Biochemist: The target is a C-type lysozyme inhibitor domain-containing protein from Marivivens, possibly just one domain of it: MRIAAALLALLPATGQAAGLSHSIYICDREIKLDVVYVQSDGPDQAIVMAEGHIAMLSAVPSSEGKRYRNSPVASDYVWWVKDREAMLGWYDAATGNEAVVYQSCNRVSTE

The starting binder is a nanobody, numbered sequentially along its chain: QVQLVESGGGLVQTGGSLRLSCAASGRTSSVNIMGWFRQAPGKEREFVSSIMWKKGFAFYANSVKGRFTISRDNAKNTVYLQMNSLKAEDTAVYYCAAGNVGSGTVNSEDIYDYWGQGTQVTVSS

Modelled complex:
Amino acid sequence: MRIAAALLALLPATGQAAGLSHSIYICDREIKLDVVYVQSDGPDQAIVMAEGHIAMLSAVPSSEGKRYRNSPVASDYVWWVKDREAMLGWYDAATGNEAVVYQSCNRVSTE
Amino acid sequence: QVQLVESGGGLVQTGGSLRLSCAASGRTSSVNIMGWFRQAPGKEREFVSSIMWKKGFAFYANSVKGRFTISRDNAKNTVYLQMNSLKAEDTAVYYCAAGNVGSGTVNSEDIYDYWGQGTQVTVSS
């Protein structure tokens, strides 16, 4: 009587939590912003937690840095990032006006 | 004590292009945003475009998005407005403006303390 033990080889996981990264920014008046960047098959996205809101913004073409926003038919935040620097803006669809919310944000950590 | 000098205006046909320049001099370290307003005869001056001086983040009026591009050369203290696909309604005096924004609406003249003399742009059919 023999008991055969099957050895199940586990392949190592070769990826990290792909497609997500979390960055913390310190902005004007030392306000902390959490931003989660999402890589996808379509446009990359930024999930911005600001002013008690959560905004999911999509990457759009930008000549300098990376710019994340939604369609201009509705008001929403605009997130602009270059290296460790960033700016939070607001687009008002009713007037077409743009505003600066935090003109100077600096990344202090990335997961 | 910032002086702004515009150039590059002129006469162009509908569908054509022009590039405006605005050179800044004086105490330019006091400004963090530069841009363009325009005024057609009998109308109020309106926002066209502006750019955050150091970071290069740009703003556009809806009427010019996709046709106009603002840029800057920090080494020359100069901002540029590339105007493509020009229309008759783009005819105006274009003013360079410079100011300082912390937070708030960038379309308001109130944040722009310094103004150029203006350059005429005329778009004919």

Structural biologist: Nothing here is measured, so every structure and every effect on binding comes from a prediction.

Biochemist: What happens to binding when the binder carries Asn107 to His, in CDR3?

Structural biologist: It is predicted to improve, and this candidate becomes the reference. Asn107 lies against target Asn97 and hydrogen-bonds to the backbone of target Glu98. His keeps both interactions, adds a hydrogen bond to Asn97 and also rests against Glu98. Binder Tyr60 and Thr105 gain hydrogen bonds to Glu98, though Thr105 leaves Asn97. The ring may simply cover this strand better.

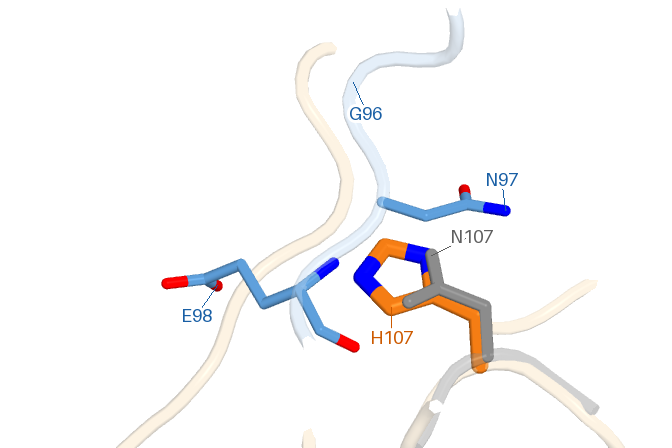
Asn107 to His near target Gly96, Asn97 and Glu98, with the old side chain gray, the new one orange and target residues blue. Dashes in these pictures mark polar contacts in a single prediction; the text counts only contacts that most of the models share.

Biochemist: Is the interaction likely to be reinforced by Thr105 to His, in the same loop?

Structural biologist: No, it is likely left as is, so the reference stands. Thr105 hydrogen-bonds to the backbone of target Glu98, whereas His leans on target Ala99 instead. Binder His107 also rearranges its hydrogen bonding with Glu98. It looks like an even trade.

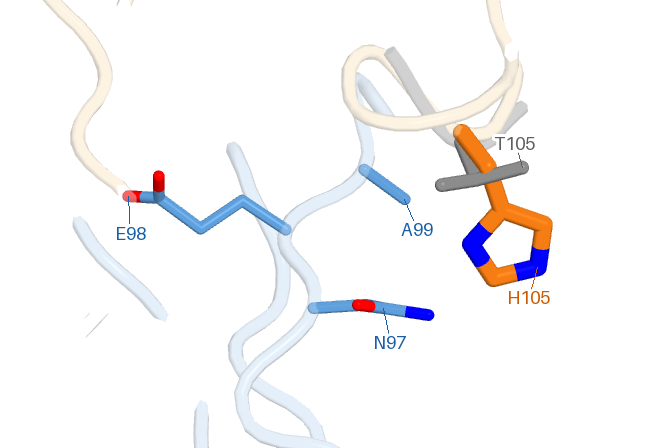
Thr105 to His beside target Asn97, Glu98 and Ala99.

Biochemist: Give me a call on Phe57 to Pro, in CDR2: keep, cut, or indifferent?

Structural biologist: Cut; predicted binding worsens. Phe57 spreads over target Trp80, Val81, Lys82, Ala86 and Met87, while Pro reaches only Trp80 and Met87. Binder Phe59 also loses Trp80, and Tyr60 its backbone hydrogen bond to target Glu98. Proline is short and constrains the backbone, so it may unsettle its neighbours.

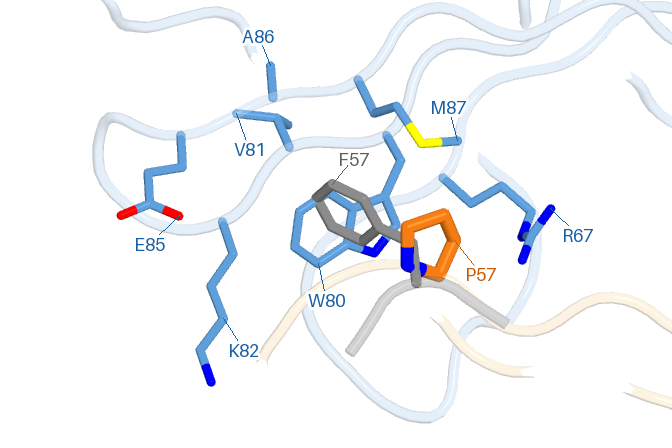
Phe57 to Pro with target Trp80, Val81, Lys82, Ala86 and Met87.

Biochemist: How does binding respond to Thr105 to Tyr?

Structural biologist: It probably improves, and we carry this candidate forward as the reference. Thr's hydrogen bond to the target Glu98 backbone goes, but Tyr lies across target Asp92, Asn97, Glu98 and Ala99. His rests only on Ala99, so I infer that this site needs a ring large enough to span the patch.

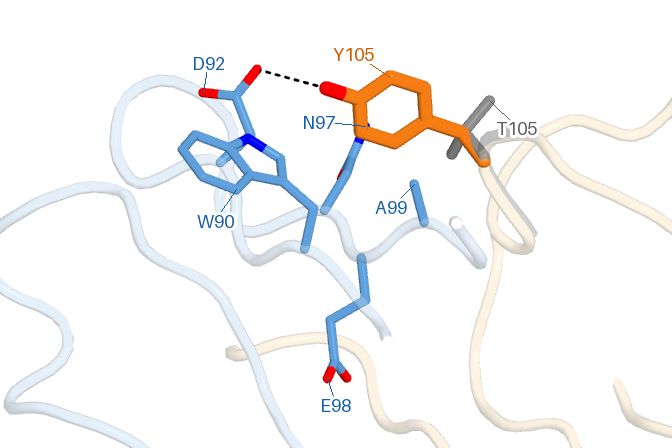
Thr105 to Tyr with target Trp90, Asp92, Asn97, Glu98 and Ala99.

Biochemist: Is Val101 to Tyr, in the binder's CDR3, likely to strengthen the interaction?

Structural biologist: No, it is likely to undermine it severely, so we drop it. Val sits against target Val100. Tyr keeps that contact and adds a backbone hydrogen bond to target Gln103, so the contacts don't explain the loss. Perhaps the loop accommodates the larger side chain poorly.

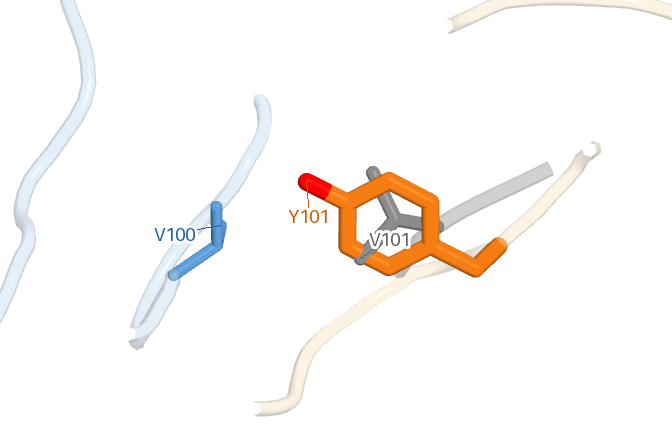
Binder Val101 to Tyr beside target Val100.

Biochemist: Keep, cut, or indifferent on Asn32 to Lys, in CDR1?

Structural biologist: Indifferent; predicted binding is flat, and Asn stays. Both side chains only graze target Gln103. Elsewhere, binder Lys55 trades its hydrogen bond to the Gln103 backbone for a salt bridge with target Glu85, and binder Val101 gains a backbone hydrogen bond to Gln103. These peripheral shifts seem to matter little.

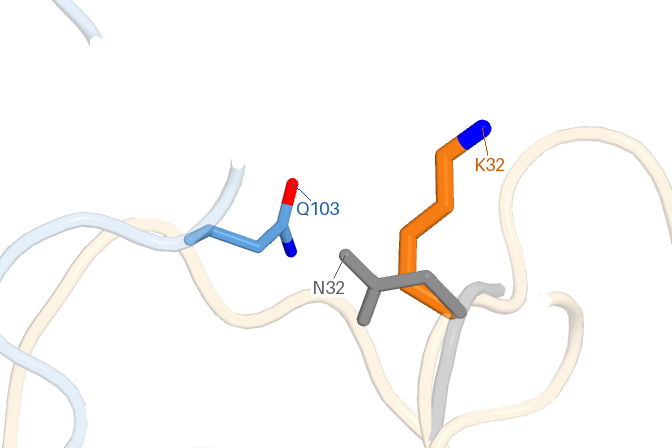
Asn32 to Lys near target Gln103.

Biochemist: What happens to binding with His107 to Phe?

Structural biologist: It probably stays level, so His remains. Phe still lies against target Asn97, but cannot make the hydrogen bond that His offers it. That suggests the advantage over the original Asn owes more to a flat ring than to this bond.

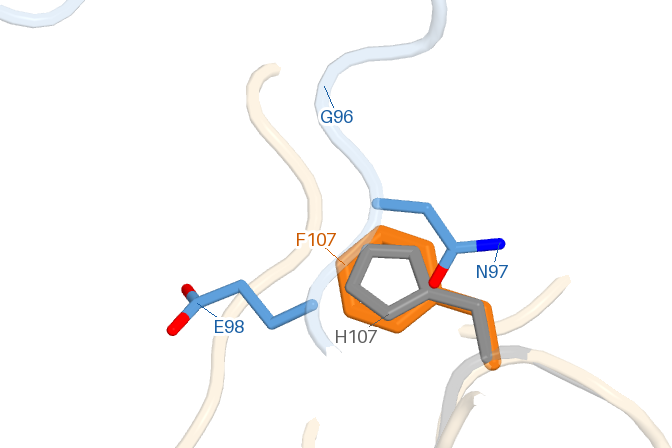
His107 to Phe beside target Gly96, Asn97 and Glu98.

Biochemist: Would Ser103 to Glu, in CDR3, reinforce the interaction?

Structural biologist: No, the prediction is about the same, and the reference holds. Ser only brushes target Val100 and Val101, while Glu reaches out to form a salt bridge with target Arg29. Surface charge pairs often gain little, because both partners give up contact with water, and that may apply here.

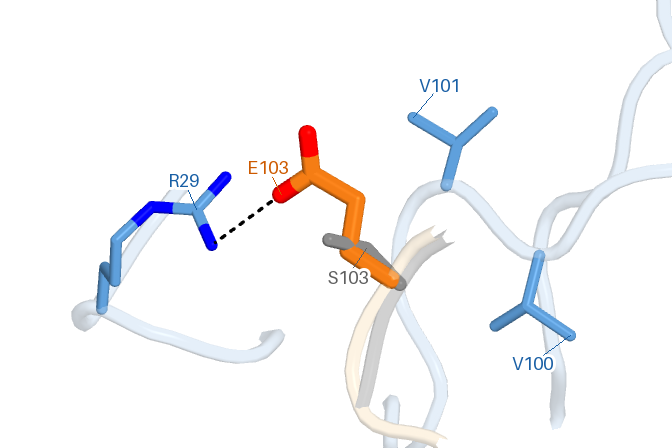
Ser103 to Glu with target Arg29, Val100 and Val101.

Biochemist: What's your call on the next residue along, Gly104 to Glu?

Structural biologist: Indifferent; modelled binding is flat, so we stay with Gly. Its backbone hydrogen-bonds to the backbone of target Val100, and Glu preserves that pairing. Binder Ser103 picks up a hydrogen bond to the backbone of target Val101, but the new side chain adds no contact of its own.

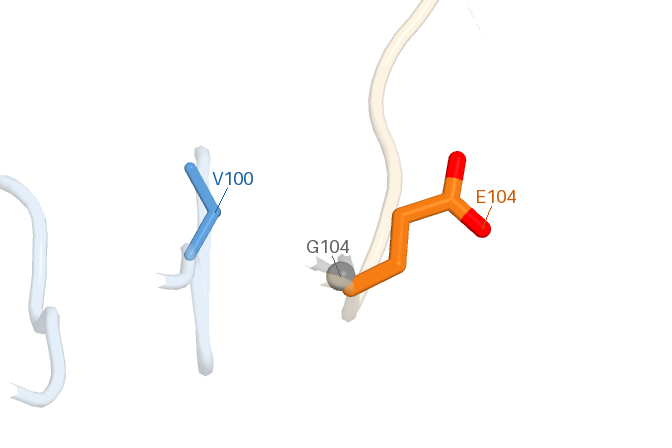
Gly104 to Glu beside target Val100.

Biochemist: What does Ala58 to Val, in CDR2, do to binding?

Structural biologist: Probably very little, and we don't adopt it. Ala makes only glancing contact with target Arg67 and Trp80. Val forms a hydrogen bond to Arg67, but through its backbone, so the added hydrophobic bulk seems to find no useful partner.

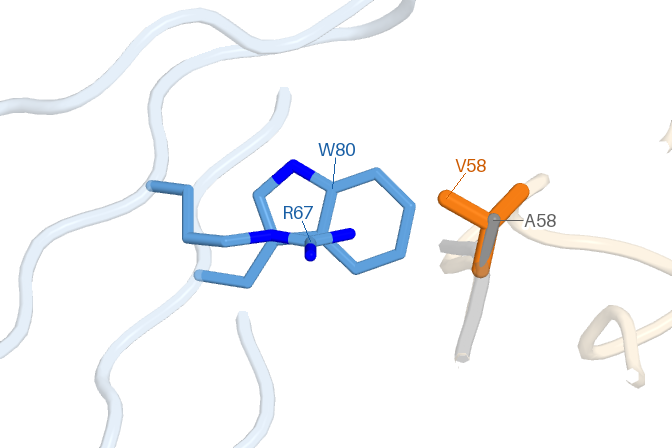
Ala58 to Val near target Arg67 and Trp80.

Biochemist: Is the interaction likely to be reinforced by Phe57 to Met?

Structural biologist: No, it is likely unchanged, and Phe stays. Met holds on to target Trp80 and Met87 but loses Val81 and Lys82. Binder Lys55 leaves the backbone of target Gln103, forms a salt bridge with target Glu85 and touches Met87. Pro keeps the same partners as Met yet fares worse, so side-chain length or backbone freedom may be what counts.

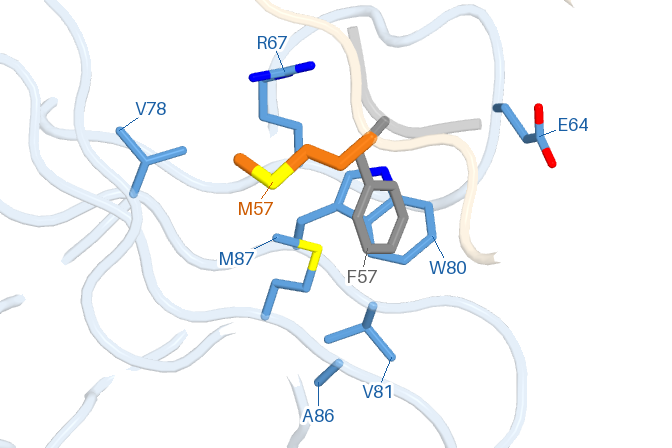
Phe57 to Met with target Trp80, Val81, Ala86 and Met87.

Biochemist: Give me a call on Tyr105 to Trp.

Structural biologist: Keep; predicted binding improves, making this the reference. Trp retains Tyr's contacts with target Asp92, Asn97, Glu98 and Ala99, and extends to target Trp90. Binder His107 loses its hydrogen bond to Asn97, apparently at little cost. The progression from His through Tyr to Trp suggests that this patch rewards a broad aromatic surface.

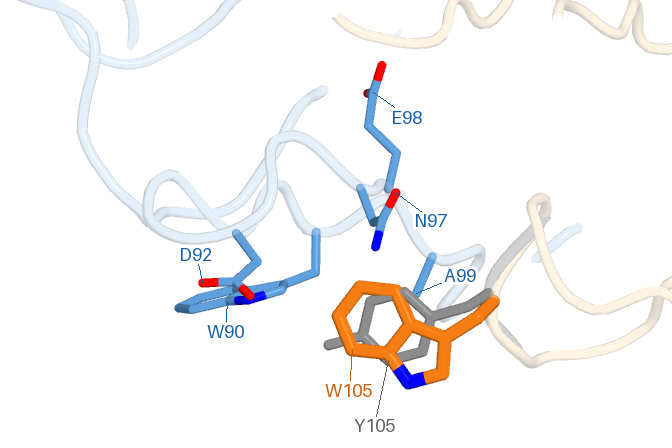
Tyr105 to Trp with target Trp90, Asp92, Asn97, Glu98 and Ala99.

Biochemist: What happens to binding when the binder carries Gly104 to Leu?

Structural biologist: It probably deteriorates sharply, so Gly stays. The backbone pairing with target Val100 disappears, and Leu merely skims Ala99 and Val100. Binder Lys54 and Lys55 lose hold of target Glu85, and new contacts from binder Asn32, Phe57 and Ala58 evidently don't compensate. Glu is tolerated here and preserves the pairing, so I suspect the broken pairing matters more than having a side chain.

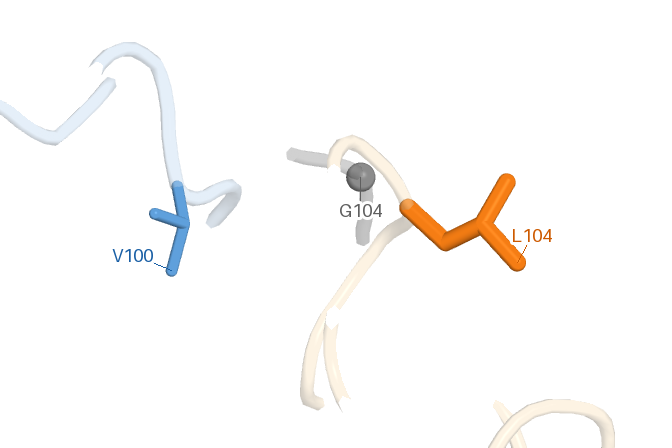
Gly104 to Leu beside target Val100.

Biochemist: Is Asn32 to Asp likely to reinforce the interaction?

Structural biologist: No, it is likely left as is, and so is the reference. Where Asn hardly reaches target Gln103, Asp rests against it and forms a hydrogen bond. Binder Gly102 also bonds to Gln103 through its backbone, and His107 regains its bond to target Asn97, but Lys54 loses its salt bridge with target Glu85. Neither charge at position 32 seems to help.

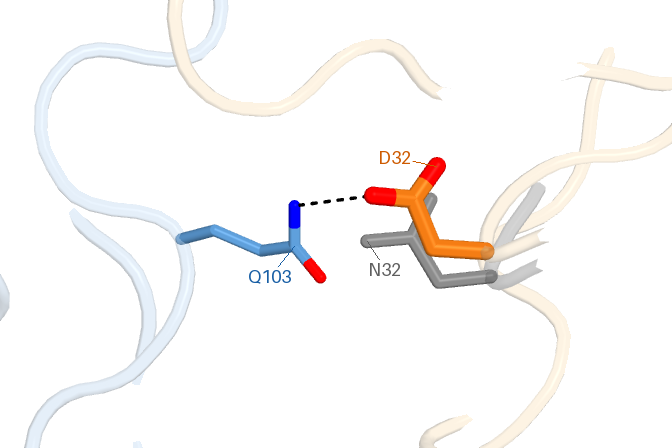
Asn32 to Asp near target Gln103.

Biochemist: Keep, cut, or indifferent on Ser103 to Leu?

Structural biologist: Cut; binding is expected to worsen. In this reference, Ser rests against target Val101. Leu instead meets target Val100, Tyr102 and Gln103, while binder Lys54 loses its salt bridge with target Glu85. That bridge also goes with Asn32 to Asp, without a predicted penalty, so the contacts give no clear explanation. This spot may simply suit a polar residue better.

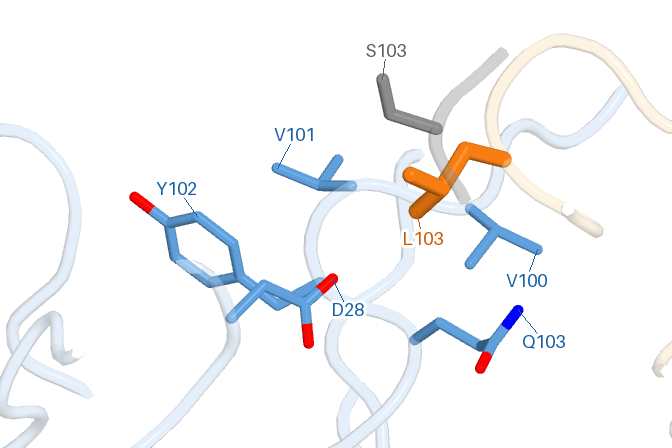
Ser103 to Leu with target Val100, Val101, Tyr102 and Gln103.

Biochemist: How does binding fare with Phe59 to Asp, in CDR2?

Structural biologist: It probably deteriorates greatly, and we discard this candidate. Phe59 lies against target Met87 and Glu98. With Asp, the prediction gives no reliable placement of the binder, so I can't describe new contacts. Plausibly, removing the ring uncovers a hydrophobic surface while putting a negative charge near Glu98.

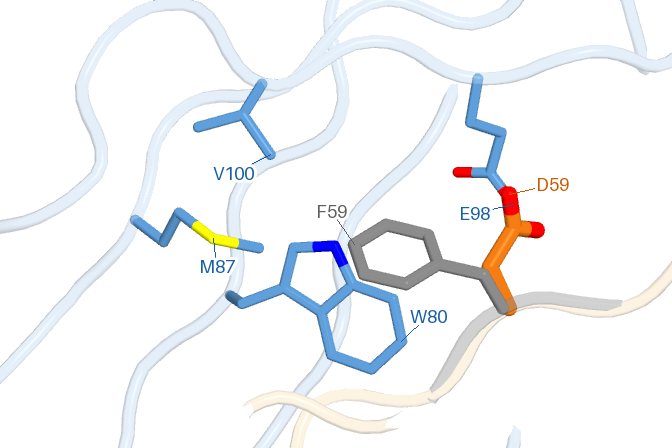
Phe59 to Asp, laid onto the earlier design's pose, with target Trp80, Met87, Glu98 and Val100.

Biochemist: Is the interaction likely to be reinforced by Ser103 to Lys?

Structural biologist: No, it likely stays where it is, and we retain Ser. Lys exchanges the contact with target Val101 for a salt bridge with target Glu51. Either charge can therefore find a partner from this position without a predicted gain, which fits a site that faces water.

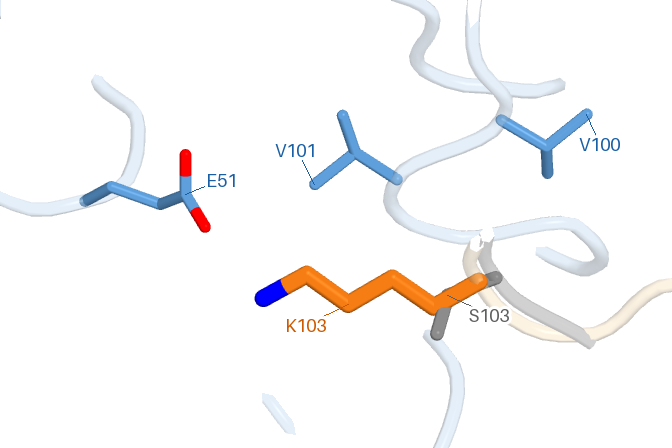
Ser103 to Lys with target Glu51, Val100 and Val101.

Biochemist: Which design comes out best overall?

Structural biologist: The one carrying Asn107 to His and Thr105 to Trp, the latter reached by way of Tyr. It is predicted to bind far better than the starting nanobody, and its interface is modelled with confidence. Its sequence is: QVQLVESGGGLVQTGGSLRLSCAASGRTSSVNIMGWFRQAPGKEREFVSSIMWKKGFAFYANSVKGRFTISRDNAKNTVYLQMNSLKAEDTAVYYCAAGNVGSGWVHSEDIYDYWGQGTQVTVSS

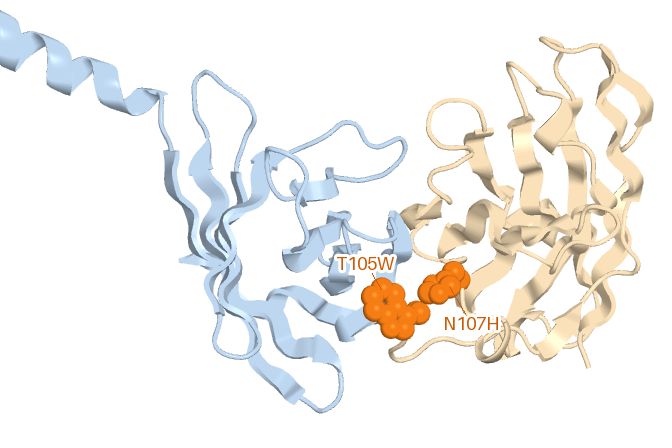
The whole final complex, with the target pale blue, the binder pale orange and the side chains that differ from the start as orange spheres.

Biochemist: So what does this target want from a binder?

Structural biologist: The predictions favor a CDR3 that pairs backbone to backbone with a target strand, binder Gly104 with Val100 and binder Val106 with Glu98. Alongside that pairing, they favor a large aromatic at binder position 105, preferably Trp, covering target Trp90, Asp92 and Asn97 through Ala99. Position 107 does well with a ring, His or Phe, against target Asn97.

In CDR2, they favor hydrophobic cover for target Trp80 and Met87, with Phe or Met at position 57 and Phe retained at 59. They also favor leaving binder position 101 as Val, 104 as Gly although Glu is tolerated, and 103 polar.

The mutations to avoid are Pro at 57, Asp at 59, Tyr at 101, and Leu at 103 or 104. Extra salt bridges and hydrogen bonds around the rim bring no predicted gain here. The computed improvements come from laying rings on the target's strands while the backbone pairing stays intact.